A site made of β-strands and their adjoining loops poses two chemical problems at once. A binder that docks along a strand must offer backbone amides and carbonyls in the matching register, and its side chains must also suit a surface where aromatic and aliphatic groups lie among charged ones. The target here is the surface protein PspC from Neobacillus vireti, or possibly one domain of it, and the binder is a 93-residue miniprotein.

Target sequence: MLENAWVQDKNVWYYLDKSGKMLENGWVQYKNAWYYLGKSGKMLENSWVQYKNKWYYLKNDGTMAVNTTVQGYKVGADGAWIK

Starting binder sequence: SDIILQIEEKENYIYVRVITDKGEMWLYVKEDGKDSLKAKGSSDIRLTVTKDGYLEVYIKENGRYRLKVRFKLPDPRLARILRRVLRRLARLQ

The two are predicted to dock like this:
């Protein structure tokens, strides 16, 4: 019936599931990259988020950083910060 | 496949773009008192705005248009403009 959809409104990205519900506080995988939707449904960019006791970084384009160093902090293949 | 819906509202224009695995469409409305309109793209994608302010995306599948996305437009003025423009566009087709 409905489809999964990315909606951009006023330069903020949101994600709607197949029931038309806006995703909040959760991850979505799109075209082999991970994105995080926060408390208000807003896609995170240029920020760290703590999820289930691990830290992840969302880049300028909203994609989760993997296998790289961000601001001196290393993240692994799963995106989690390596202490 | 995920659908992408982009809505941009600036001081002097409104822009809406829909991207699907079957194609894309866009429309551009100049806020010049006349609602000057440009629109282009796949005829398999149709947009409507309901009286209660939902932007709806329909996609033609197997000869029939089916509702795929419903998004509540938070700005009632935007909803009224888009509803008027989209009804006009539909009559031209």
């Amino acid at each position: 019936m409905l489809e999964n959809a990315w909606v951009q409104d006023k330069n903020v990205w949101y994600y709607l599931d197949k029931s038309g519900k806006m995703l909040e506080n959760g991850w979505v995988q799109y075209k082999n990259a991970w994105y995080y939707l926060g408390k208000s449904g807003k896609m995170l960019e240029n920020s760290w988020v703590q999820y289930k006791n691990k830290w992840y970084y969302l880049k300028n384009d909203g994609t989760m950083a993997v296998n790289t160093t961000v601001q001196g902090y290393k993240v692994g293949a799963d995106g989690a910060w390596i202490k | 496949s995920d659908i992408i819906l982009q809505i941009e509202e600036k001081e002097n224009y409104i822009y809406v773009r829909v991207i699907t695995d079957k194609g894309e469409m866009w429309l551009y409305v100049k806020e010049d008192g006349k609602d000057s309109l440009k629109a282009k793209g796949s005829s398999d994608i149709r947009l409507t705005v309901t009286k209660d302010g939902y932007l709806e995306v329909y996609i033609k599948e197997n000869g029939r248009y089916r509702l795929k996305v419903r998004f509540k437009l938070p700005d009632p003025r935007l909803a009224r403009i888009l509803r008027r423009v989209l009804r006009r566009l539909a009559r031209l087709q």

Every structure and outcome below comes from computational prediction, and none has been confirmed by experiment. Each step mutates the best design so far, the incumbent, and is judged against it.

In the starting model, the binder's first strand pairs with the target through backbone hydrogen bonds, joining binder I3 to target N4 and W6, L5 to W6 and Q8, and I7 to Q8. The binder's seventh strand supplies a second line of contact, in which L67, K68, V69 and F71 meet target residues including L2, E3, A5 and V7.

Consider first D2Y together with K68L. Relative to the incumbent, predicted affinity is sharply lowered. Binder D2, in the loop before the first strand, rests against target N4 and Y30 and hydrogen-bonds to Y15, while K68 lies against target E3 and pairs with its backbone. The mutations replace two charged groups with hydrophobic ones, but the variant has no reliable docked arrangement, and the loss cannot be assigned to either.

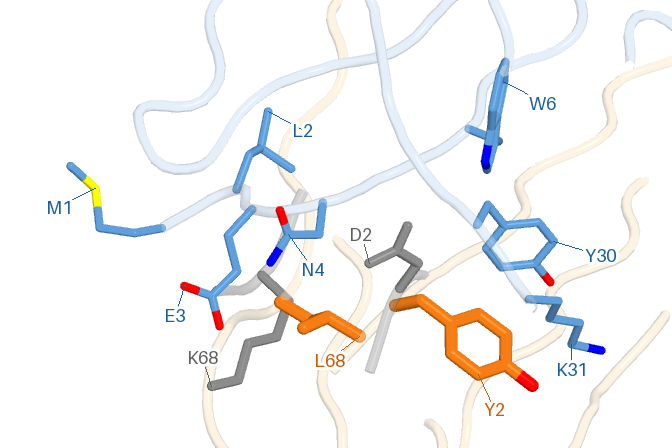
D2Y and K68L near target E3, N4 and Y30, with old side chains in gray, new ones in orange and target residues in blue. Each close-up shows one of several predicted models, with close polar atoms joined by dashes; the text follows the consensus of the predictions, so the two can differ.

Modelled binding after I3V remains comparable. Valine keeps the packing on target E3 and the backbone bonds to N4 and W6, and binder E9 gains a contact with target K10. Both side chains are β-branched and well suited to a strand, so the extra carbon of isoleucine seems dispensable in this background. The incumbent retains I3.

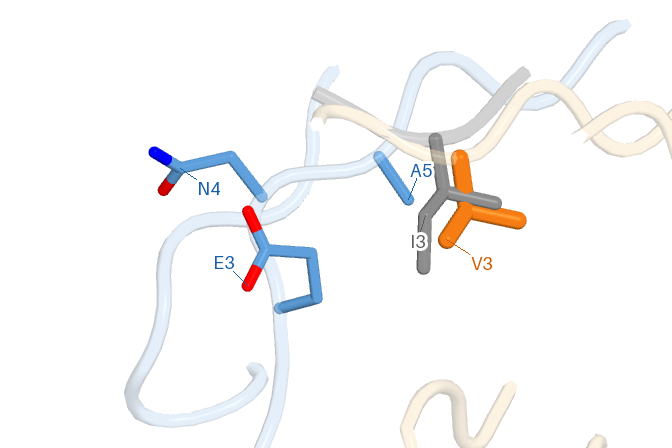
I3V beside target E3, N4 and A5.

The I3R variant, modelled with the target, appears to be a much weaker binder. Arginine might seem a natural partner for target E3, yet the complex can no longer be placed with confidence. A plausible inference is that this position needs a compact hydrophobic residue to support the strand pairing more than it needs a complementary charge.

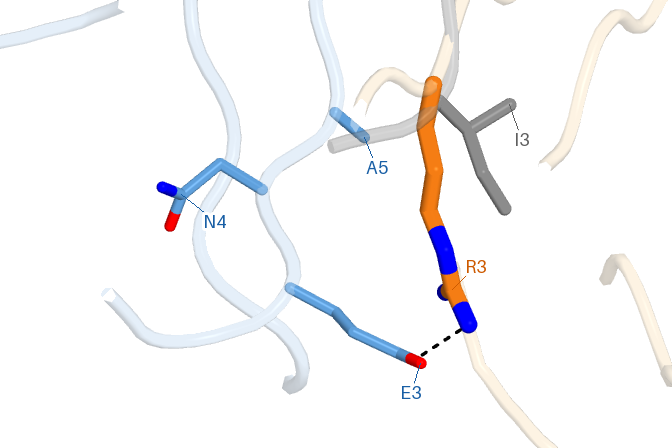
I3R with target E3, N4 and A5.

For K68Y, the computed consequence for complex formation is a loss. Tyrosine preserves both the backbone bond and the packing with target E3, and binder R66 even gains a hydrogen bond to the backbone of target M1. The contacts therefore do not explain the decline, although removing a positive charge beside a glutamate may contribute.

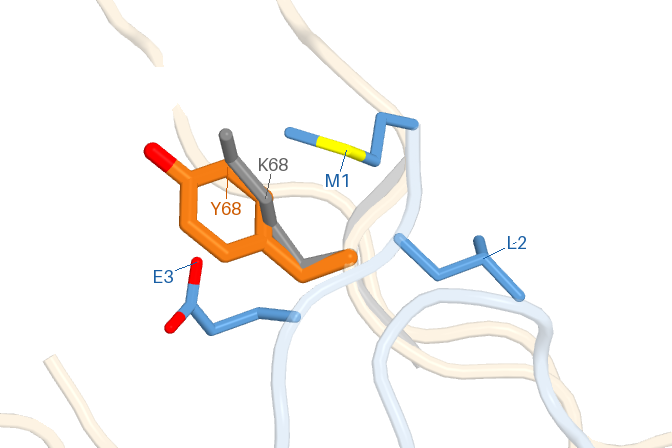
K68Y alongside target M1, L2 and E3.

Next come I4F and L5Q, under which predicted affinity falls steeply. In the incumbent, binder I4 leans on target W13, and L5 covers V7 while bonding to the backbone of W6 and Q8. The variant yields no trustworthy pose. Either a bulky ring or a polar amide could disturb the middle of the paired strand, and this step does not separate them.

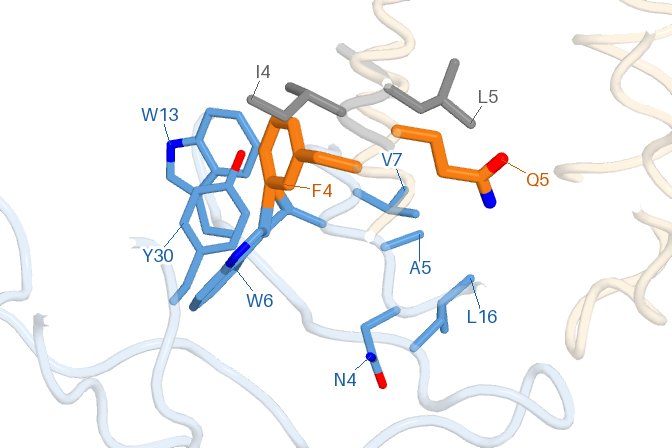
I4F and L5Q among target W6, V7, W13 and L16.

After I7M with R70Y, modelled binding deteriorates greatly. Binder I7 ordinarily pairs with the backbone of target Q8, whereas R70, on the seventh strand, only grazes L16. Methionine gives up β-branching and tyrosine removes a charge, but with the docking now uncertain, neither can be identified as the cause.

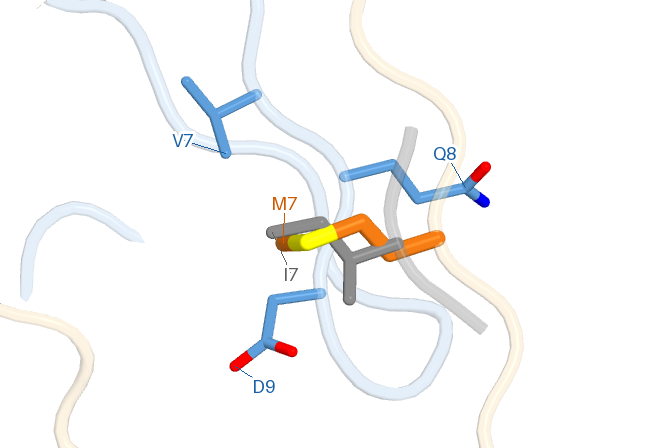
I7M near target V7, Q8 and D9, with the variant laid onto the earlier design's pose.

The variant carrying Q6H and K68N is predicted to bind far more weakly. Binder Q6 hydrogen-bonds to target Q8 and packs against both Q8 and W13, a role that a shorter, stiffer histidine may not reproduce. Asparagine at 68 withdraws length and charge from beside target E3. No dependable complex emerges in which to examine either possibility.

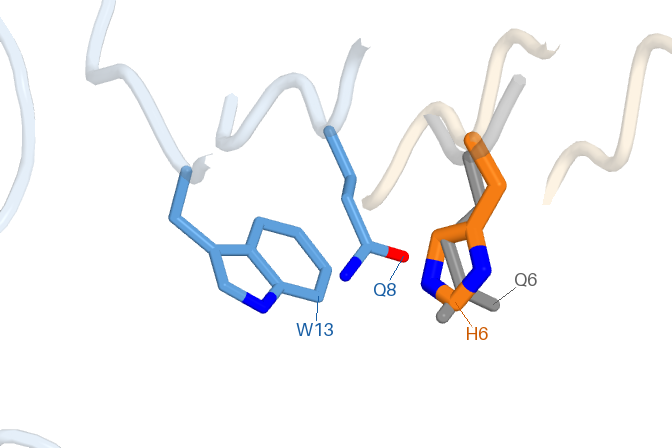
Q6H next to target Q8 and W13.

With I4T, the expected effect on complex formation is unfavorable. Threonine still touches target W13, and binder K68 gains a salt bridge to E3, but binder D2 loses its packing on N4. Since threonine keeps the β-branch, the likely cost is the exchange of hydrocarbon for a hydroxyl against the tryptophan ring.

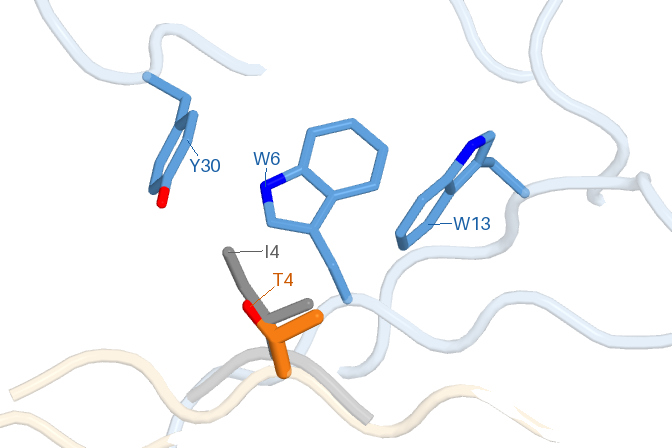
I4T with target W6, W13 and Y30.

Consider D2N with R70L, which lowers predicted affinity by a wide margin. Binder N2 keeps the hydrogen bond to target Y15 and the contact with Y30 but leaves N4, and L70, like the arginine, only brushes L16. Binder I7 gains a backbone bond to target K10, and K68 a salt bridge to E3, while binder E61 comes close to the like charge of E3. That repulsion may matter, but these mixed changes do not readily account for so large a loss.

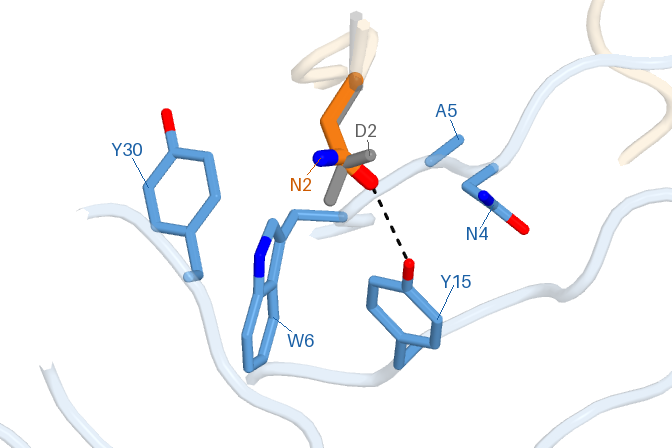
D2N near target N4, Y15 and Y30.

Computed binding after the binder mutations K10F and L67I deteriorates. The loop lysine makes only glancing contact with target N11, and the phenylalanine finds no consistent partner. Isoleucine at 67 packs on target L2, as leucine does. The contacts change too little to explain the result or to implicate one mutation.

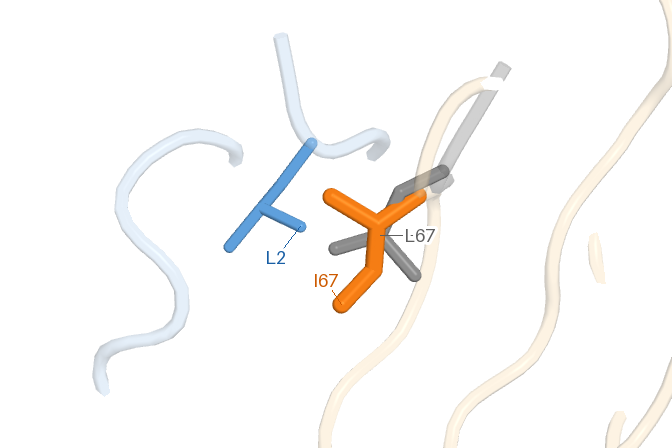
L67I beside target L2.

Modelled with I7F and F71K, the design seems a much weaker binder. Binder F71 normally spreads across target V7, D9 and L16. Lysine could in principle pair with D9, but it offers the two aliphatic residues no ring, and the phenylalanine at 7 adds bulk to a residue that pairs with Q8. The pose becomes unreliable, leaving their separate effects unknown.

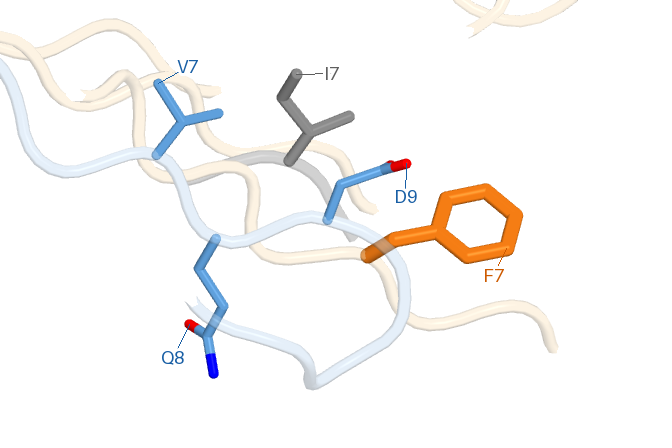
I7F near target V7, Q8 and D9, with the variant superimposed on the earlier design's pose.

For F71M alone, the predicted consequence is a large loss. Methionine is hydrophobic, yet the model no longer settles on a convincing complex. Hydrophobicity is apparently insufficient here, and the patch formed by target V7, D9 and L16 probably calls for the broad, rigid face of an aromatic ring.

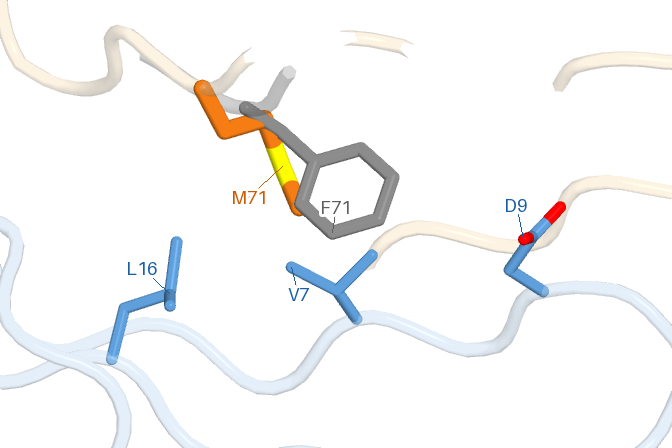
F71M by target V7, D9 and L16, with the variant laid onto the earlier design's pose.

Under S1D with I59V, predicted affinity is lowered. The binder's first residue skims target E3 and N4 both before and after, and position 59, on the sixth strand, has no persistent target contact in either form. Binder I4 gains packing on target W6. An added acid near E3 or looser packing within the binder could be responsible, but the contacts establish neither.

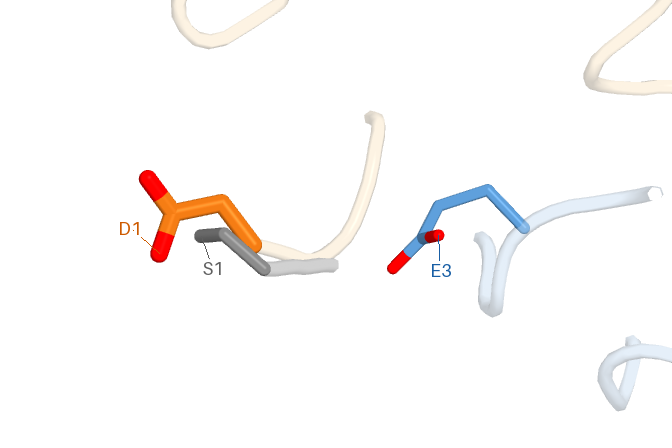
S1D near target E3.

Modelled binding after I3V with I7V deteriorates severely. Each mutation removes one carbon from a binder residue that pairs with the target backbone, at N4 and W6 for position 3 and at Q8 for position 7, and no credible pose remains. Because I3V alone is neutral, the fault appears to lie with I7V or with shortening both side chains together.

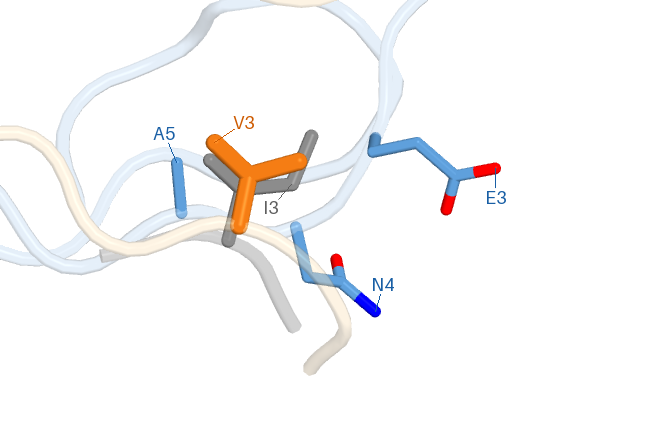
I3V, one of the two mutations, with target E3, N4 and A5.

The variant combining I7V and K68R is expected to be a weaker binder. Valine keeps the backbone bond to target Q8, and arginine keeps both contacts with E3 while adding a hydrogen bond to the backbone of M1. These contacts give no reason for the decline, which could come from either mutation. They do show that V7 in the binder is compatible with docking in this background.

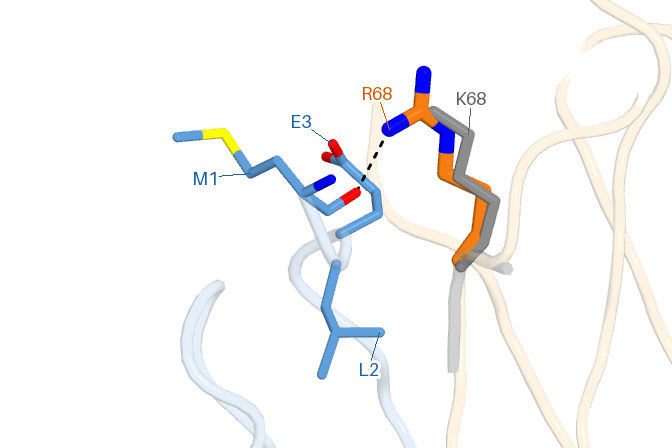
K68R alongside target M1, L2 and E3.

With K68H, the computed consequence for complex formation is a loss. Histidine retains the backbone bond and packing with target E3, so the contacts again leave the result unexplained. Like tyrosine, it puts a largely uncharged ring in place of a flexible cation. Lysine may simply offer the most suitable combination of charge and shape beside this glutamate.

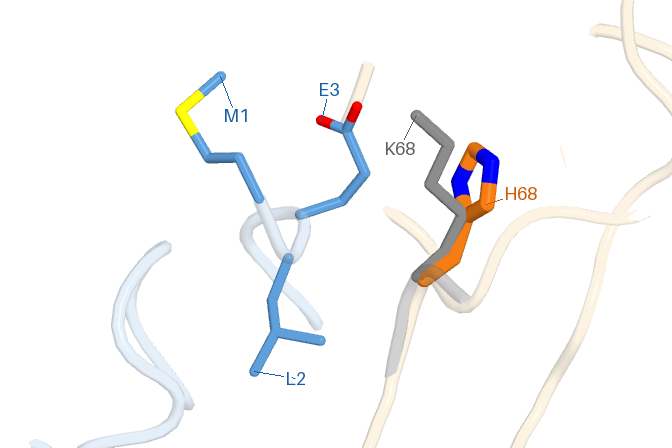
K68H with target M1, L2 and E3.

Consider L5I together with P74K. Relative to the incumbent, predicted affinity is raised. Binder I5 keeps the backbone bonds to target W6 and Q8 and the packing on V7. In the loop after the seventh strand, P74 scarcely reaches target D9, whereas K74 packs on D9 and Y14 and makes a backbone hydrogen bond to D9. Binder F71 also reaches Y14, and D75 forms a salt bridge with target K10. Replacing proline frees a backbone amide and may let the loop settle closer, while isoleucine favors strand geometry. Neither effect is isolated, and both mutations pass into the new incumbent.

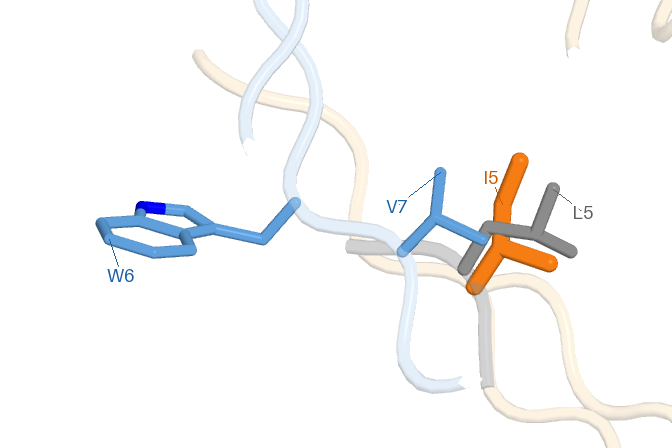
L5I beside target W6 and V7.

Modelled binding after F71Y improves. Tyrosine keeps the packing on target V7, D9 and L16, exchanges the contact with Y14 for one with M22, and adds a hydrogen bond to D9. Binder I7 gains a backbone bond to target K10, although K74 loses its backbone bond to D9. Tyrosine seems to suit this mixed patch because its ring covers the aliphatic residues while its hydroxyl can engage the aspartate. The variant becomes the incumbent.

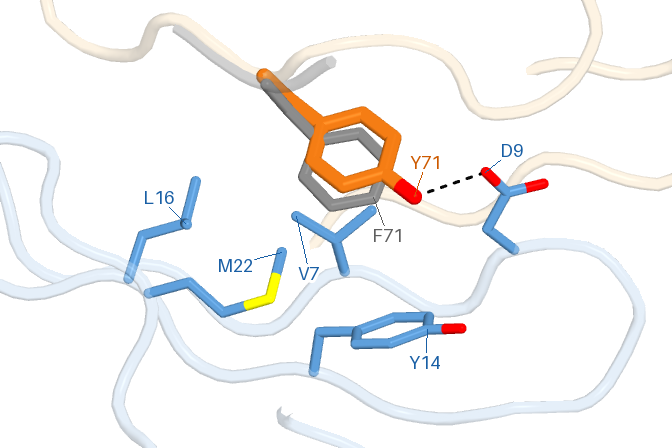
F71Y among target V7, D9, Y14, L16 and M22.

The K74E variant, modelled in the complex, is seemingly no different as a binder. Glutamate packs on target D9 and Y14 as lysine does, and it adds a backbone hydrogen bond to D9 and a hydrogen bond to Y14. It also brings a negative charge close to D9, which may offset those gains. A positive charge does not appear essential here, and the incumbent keeps K74.

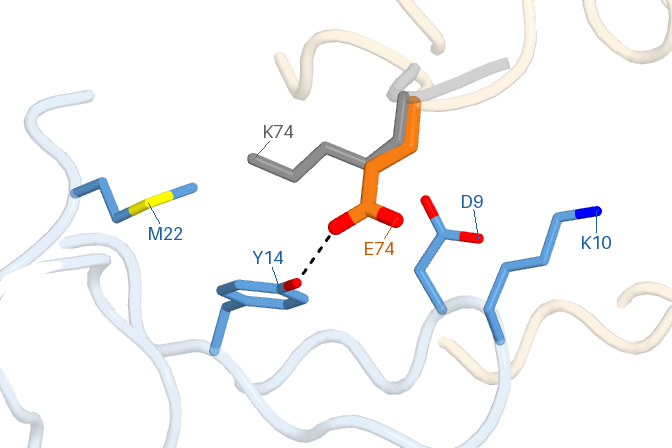
K74E near target D9, K10 and Y14.

The best design overall thus carries L5I, P74K and F71Y. It is predicted to bind far better than the starting design, and its interface is modelled with confidence.

Final binder sequence: SDIIIQIEEKENYIYVRVITDKGEMWLYVKEDGKDSLKAKGSSDIRLTVTKDGYLEVYIKENGRYRLKVRYKLKDPRLARILRRVLRRLARLQ

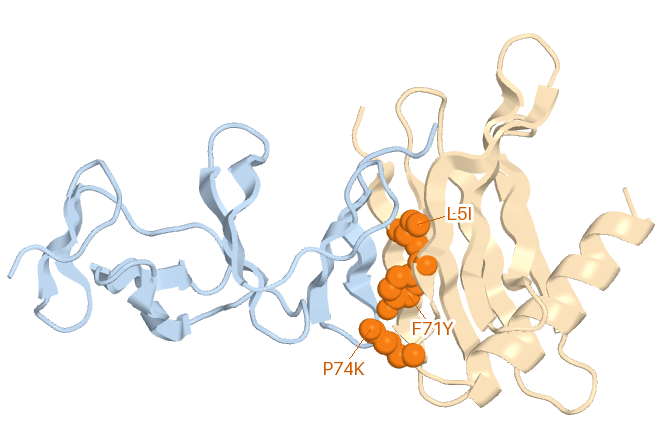
The whole final complex, with the target in pale blue, the binder in pale orange and the side chains that differ from the start as orange spheres.

The predictions favor a binder whose first strand pairs with the target backbone from N4 to K10 through positions 3, 5 and 7. Isoleucine occupies all three in the final design, and valine is tolerated at 3 when it is the only change. Between them, position 4 prefers an aliphatic side chain against target W13, and Q6 hydrogen-bonds to Q8. Binder D2, against target N4 and Y30, is best left in place, although it is changed only in company with other mutations.

On the seventh strand, the models favor aliphatic residues at 67 and 69 against target L2 and A5, lysine at 68 beside E3, and an aromatic ring at 71 over V7 and L16, preferably tyrosine with its hydrogen bond to D9. The following loop does well with lysine or glutamate at 74 against target D9 and Y14, and with D75 paired to target K10. The changes to avoid, on these predictions, are arginine at 3, threonine at 4, tyrosine or histidine at 68 and methionine at 71. Replacing I7 also warrants caution, since every paired mutation that includes such a change is predicted to weaken binding.